# Designing a minibinder against a ParM/StbA family protein

The target is a ParM/StbA family protein.

Target sequence: MENYMSKSLVVGVDDGHDGIKIYNGELAIQFRMPSRVAIGATIMGDPDDVNRKIISVNGNKYTVDEFCSEHIDTRTEDYPVSEANIALVYQALDKAFGKDYRDFKIATGLPLNRFYGGQDGTKNVDLIKNKTNNLMINLRDKSVFNLYEASNNLDPISISKHIVLSEAQCAYFDALMTDKGKKTDLYDDLFEGGCAVIDIGGRTTDIAVINPQGGTMQTSRCGTLDVGIITLKSILNQNIKAKLKMSSDISDWRLNKALDSGTLSIGKESHDVSDLISQAKDKVIEQIINKVKVHVRDGKDLGAVLLVGGGSITLGEQLTNKLEYNNIQIVKDPEFANARGMYKCAAFMARI

Starting binder: MSKEEEKRYYREELSKIFDEFEEKLEKLRAKPDPSGKELDKLAMEMADLKRRMRSILKRVEDKEVAEELYKEFQAKLDEFAMKQFQLVLR

All structures and binding effects here are predicted by computation, with no experimental measurements behind them.

## Along the target's loops and F191

Q: What do L39F and D40L, in helix 2 of the binder, do together?

A: Predicted binding is weaker, so the starting design remains the lead. L39 rests against target T216 and D40 hydrogen-bonds to it, but neither replacement keeps a stable contact. Leucine has no side-chain oxygen to accept that bond. Binder V88 also leaves T216, and new contacts from binder F85 and L89 apparently do not compensate.

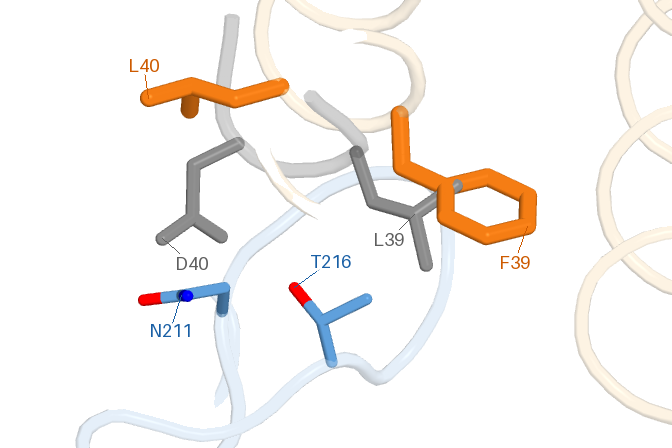
L39F and D40L near target N211 and T216, with old side chains in gray, new ones in orange and target residues in blue. Only one of the repeated predictions is pictured each time, with dashes for its possible hydrogen bonds; the discussion ignores those that don't recur across predictions.

Q: How does L77Y, in helix 3, fare?

A: It is predicted to be beneficial and becomes the current lead. L77 has no lasting contact with the target, whereas the longer tyrosine reaches target F191. This aromatic contact probably outweighs the loss of the salt bridge between binder K50 and target E192.

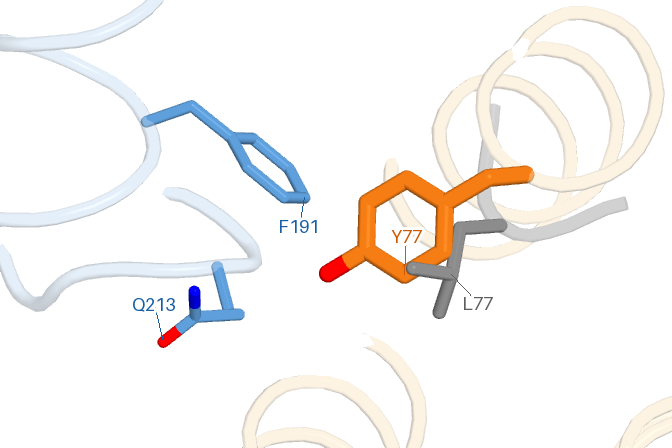
L77Y with target F191 and Q213.

Q: What happens when A47N in helix 2 is paired with L89R in helix 3?

A: The calculation strongly disfavors the pair and cannot place the mutant reliably. In the current lead, A47 lies against target Q213, and L89 sits among hydrophobic target residues F173, C345 and M349. Burying a charge there is likely costly, though the larger, polar N47 may contribute.

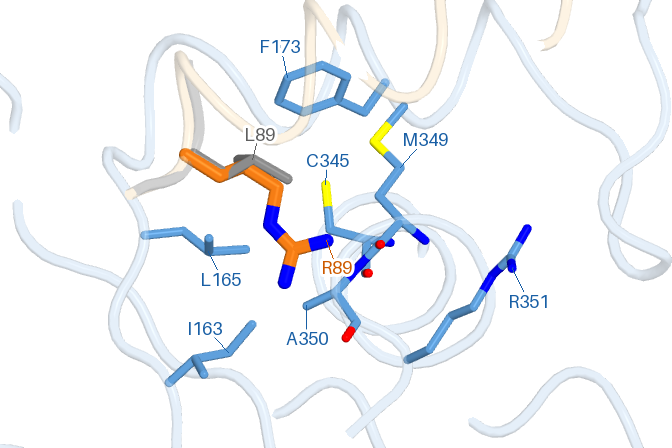
L89R laid onto the earlier design's pose, with target residues including F173, C345 and M349.

## Around target K183

Q: What is the effect of D40L with D78I?

A: Predicted binding is much weaker, and the binding position becomes uncertain. D40 only grazes target N211 and T216 in the current lead, but D78, in helix 3, forms a salt bridge with target K183. Isoleucine cannot pair with that charge, making it the likelier culprit, although this mutant does not separate the two mutations.

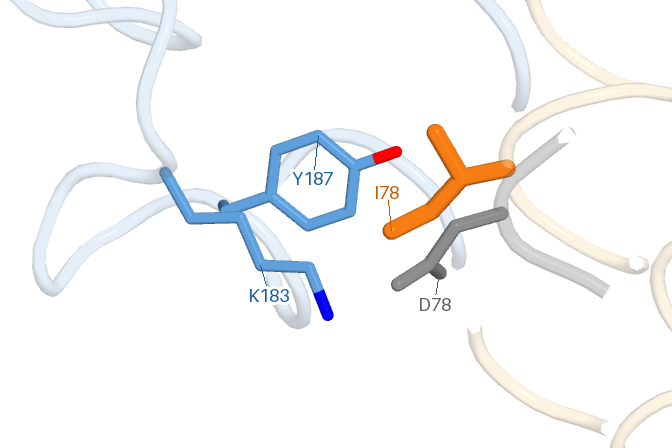
D78I with target K183 and Y187.

Q: Does Q74K, in helix 3, change predicted binding?

A: It is expected to hurt, and the current lead stays. Q74 just brushes target K183, and lysine puts a second positive charge close by. Repulsion is the probable cause, and the return of the salt bridge from binder K50 to target E192 does not rescue the mutant.

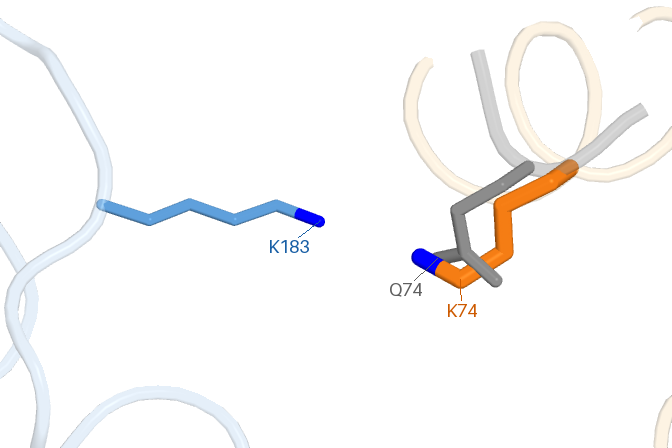
Q74K beside target K183.

## The target loop around Q213 and G215

Q: How does the calculation treat A43G in helix 2 with V88L in helix 3?

A: It favors them, and both join Y77 in the new lead. A43 lightly touches target P212 and Q213, while glycine keeps only the faint Q213 contact. V88 lies against target G214 and T216, and the longer leucine settles on G215 instead. Glycine leaves the target backbone accessible, which may suit leucine, but either mutation could be responsible.

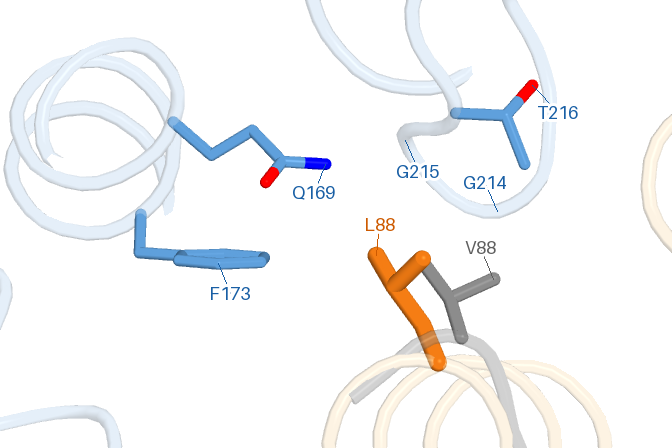
V88L with target residues including G214, G215 and T216.

Q: What follows from combining Y77H and Q86L in helix 3?

A: They are predicted to be highly deleterious, leaving no trustworthy model of the complex. In the current lead, Y77 contacts target F191 and hydrogen-bonds to target Q213, while Q86 hydrogen-bonds to the backbone of target M349. Histidine may be too short to do both of tyrosine's jobs, and leucine's side chain cannot hydrogen-bond.

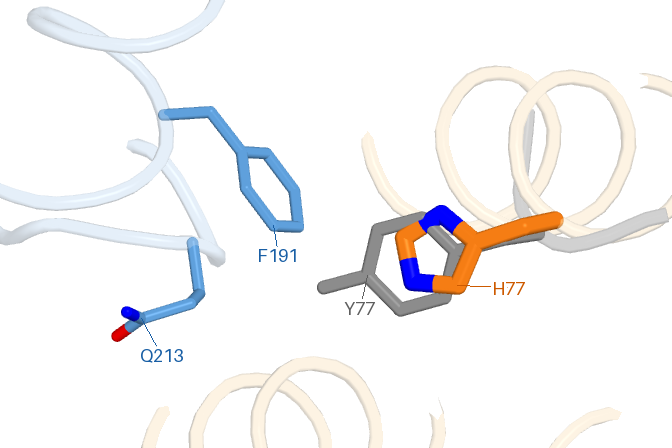
Y77H with target F191 and Q213.

Q: How does G43L fare alongside the reversion Y77L?

A: The pair is predicted to diminish binding sharply. L43 gains contact with target Q213 and G215, including a backbone hydrogen bond to Q213. However, L77 loses tyrosine's hold on F191 and Q213, and binder A47 and Q84 slip off the target loop. The missing ring probably matters, and the bulk of L43 may shift the fit.

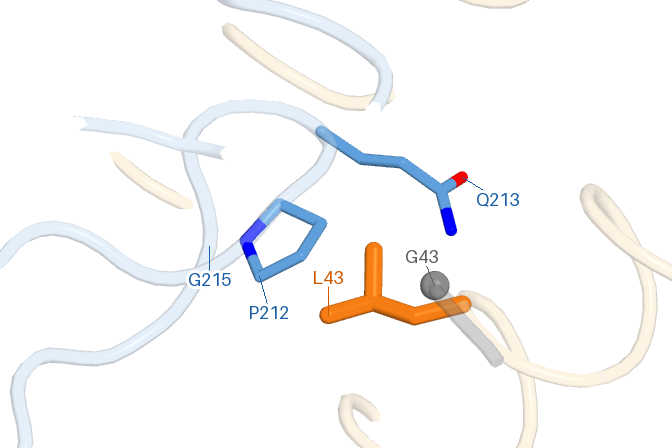
G43L with target P212, Q213 and G215.

Q: What do M44R and A47G do in helix 2?

A: They are predicted to boost binding, and both are carried into the current lead. Neither M44 nor R44 engages the target consistently. Removing the methyl group at 47 lightens its contact with target Q213, and binder M46 now lies against that residue, while Y77 loses its hydrogen bond to it. Glycine may let the helix settle differently, but the contacts do not clearly explain the gain.

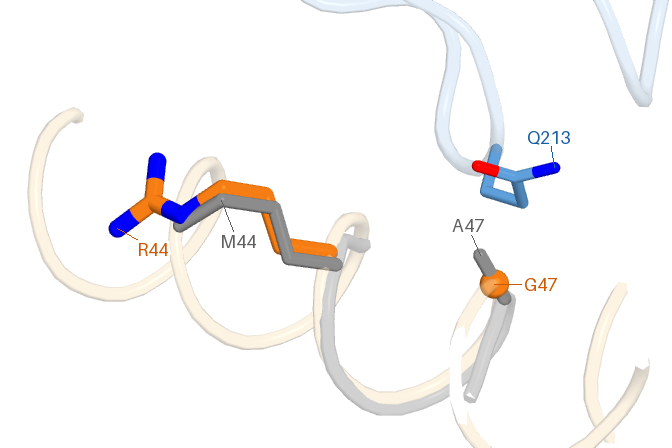
A47G and M44R near target Q213.

## Target F191 and its surroundings

Q: What is the outcome of A81E with F85N, both in helix 3?

A: Predicted binding is far weaker, with no dependable placement of the binder. A81 sits against target F191, and F85 fills a largely hydrophobic patch of target F173, L176, F191, G214 and M349. A charge at 81 and a smaller polar group at 85 both seem poorly suited to this surface.

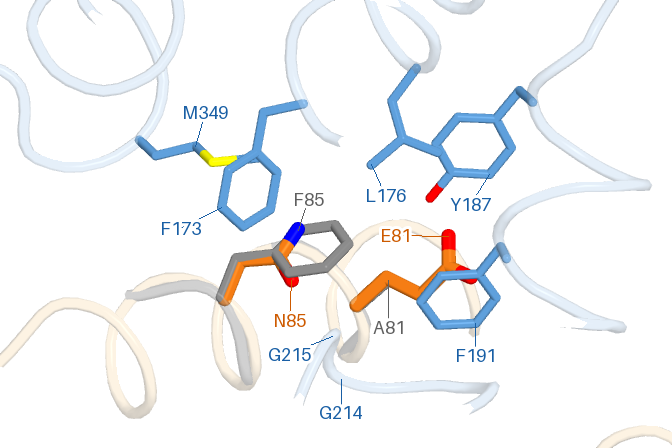
F85N and A81E laid onto the earlier design's pose, with target residues including F173, L176, F191 and M349.

Q: How do M46K and K50L in helix 2 compare with the current lead?

A: They are expected to hurt considerably. M46 contacts target F191 and Q213, while lysine keeps only F191. Both K50 and L50 merely skim target E192. Putting a charge beside the F191 ring and removing a positive charge near E192 could each contribute.

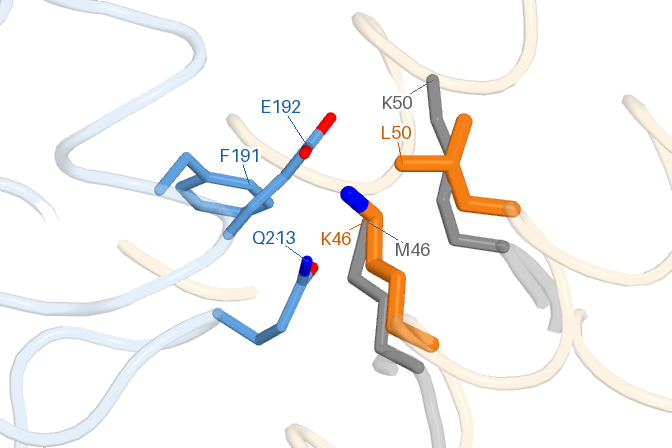
M46K and K50L with target F191, E192 and Q213.

Q: What does D78Q do by itself?

A: It is strongly disfavored by the calculation, which no longer settles on a binding position. Glutamine stays polar but lacks the charge that pairs D78 with target K183. Together with the mutant containing D78I, this suggests that the salt bridge is important and that polarity alone is insufficient.

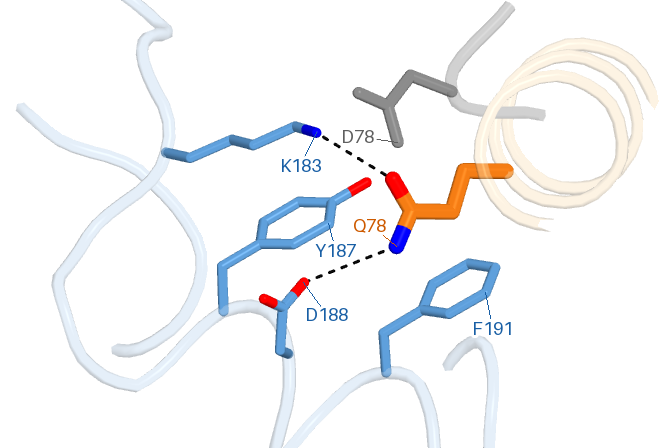
D78Q with target K183, Y187, D188 and F191.

## Helix 3 and the binder's C-terminus

Q: How does F73H, in helix 3, fare?

A: It is predicted to be neutral and is not kept. Neither ring makes sustained contact with the target, which probably explains the tolerance.

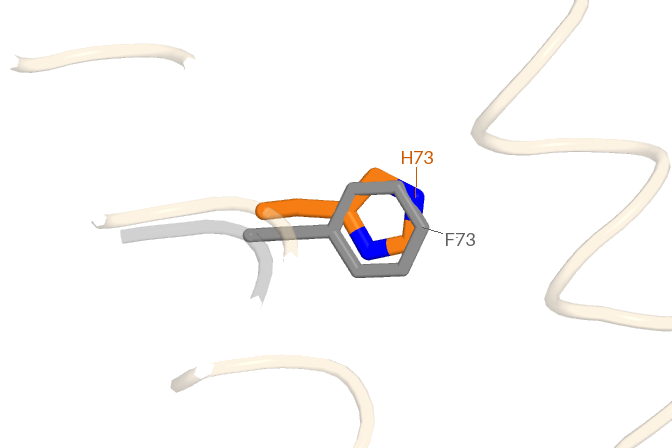
F73H, with no target residue close enough to be drawn.

Q: What about R90A, at the binder's very end?

A: Predicted binding is essentially unchanged, so the current lead retains arginine. The backbone hydrogen bond from R90 to target K123 gives way to an alanine contact with target F115. Binder F85 also gains target Y172, and binder L89 gains target A350. These changes may balance out, and the arginine side chain appears dispensable.

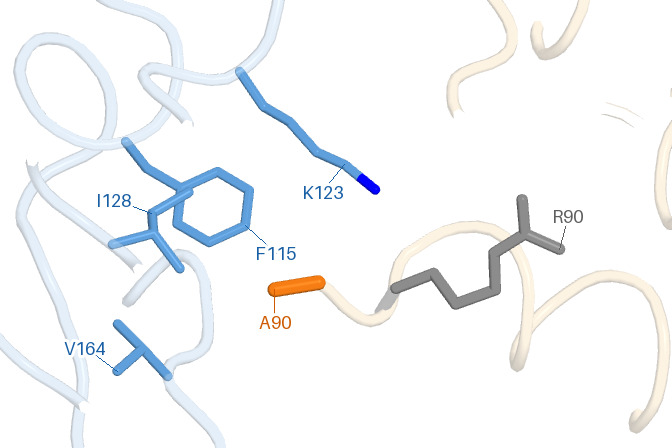
R90A with the old binder laid onto the new pose, showing target F115, K123, I128 and V164.

Q: What is the effect of A81M alone?

A: It is predicted to be very deleterious, and the binder's placement becomes unreliable. Alanine already touches target F191, so methionine probably has no room despite being hydrophobic. Crowding could also apply to the earlier mutant containing A81E.

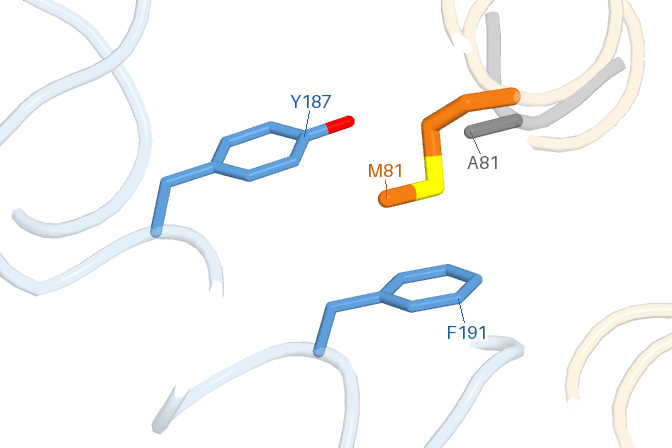
A81M with target Y187 and F191.

Q: How does Y77L fare when paired with Q86K?

A: The calculation disfavors this mutant by a wide margin. L77 again loses target F191, and K86 rests against target M349 without glutamine's hydrogen bond to its backbone. Binder L89 gains target L165 and A350, apparently to little avail. Both losses are plausible causes, and their shares are unknown.

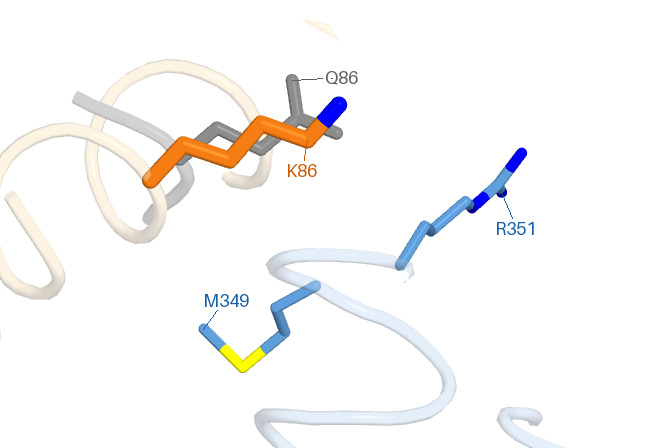
Q86K with target M349 and R351.

## The complete interface

The best design overall carries A43G, M44R, A47G, L77Y and V88L. Its predicted binding is much stronger than that of the starting design, and its interface is modelled with confidence.

Final binder: MSKEEEKRYYREELSKIFDEFEEKLEKLRAKPDPSGKELDKLGREMGDLKRRMRSILKRVEDKEVAEELYKEFQAKYDEFAMKQFQLLLR

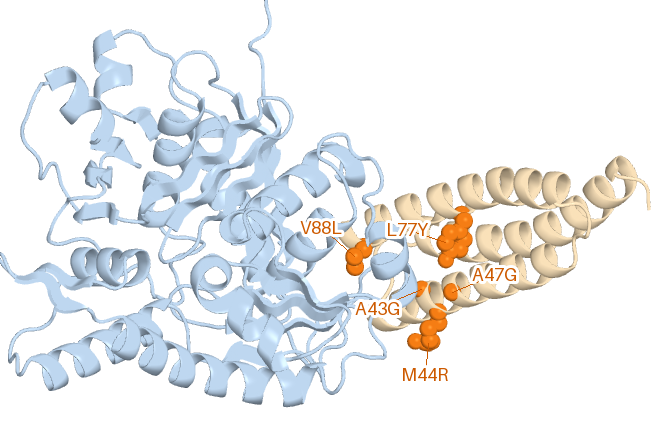
The whole final complex, with the target in pale blue, the binder in pale orange and side chains that differ from the start as orange spheres.

## What this target wants from a binder

The predictions favor a hydrophobic center supplied mainly by binder helix 3. F85 offers a large ring to target F173, L176, F191 and M349, while binder M82 and L89 add nonpolar contact with M349. Around target F191, the favored binder residues are an aromatic tyrosine at 77, a small alanine at 81 and an uncharged methionine at 46. Along the target's Q213 loop, the best design has glycines at 43 and 47 and leucine at 88, though each was introduced with another mutation.

Polar contacts border this center. The clearest preference is for a negative charge at binder 78, facing target K183. The final model also has hydrogen bonds from binder D40 to target T216 and from binder Q86 to the backbone of target M349, plus a salt bridge from binder R54, which was never varied, to target E192. Binder positions 73 and 90 tolerate the replacements tried.

The predictions argue against enlarging A81, neutralizing D78 or placing a positive charge at 74. With less certainty, because the mutations came in pairs, they also discourage polar or charged replacements at 46, 85 and 89, bulk at 43, and giving up the hydrogen-bonding side chains at 40 and 86.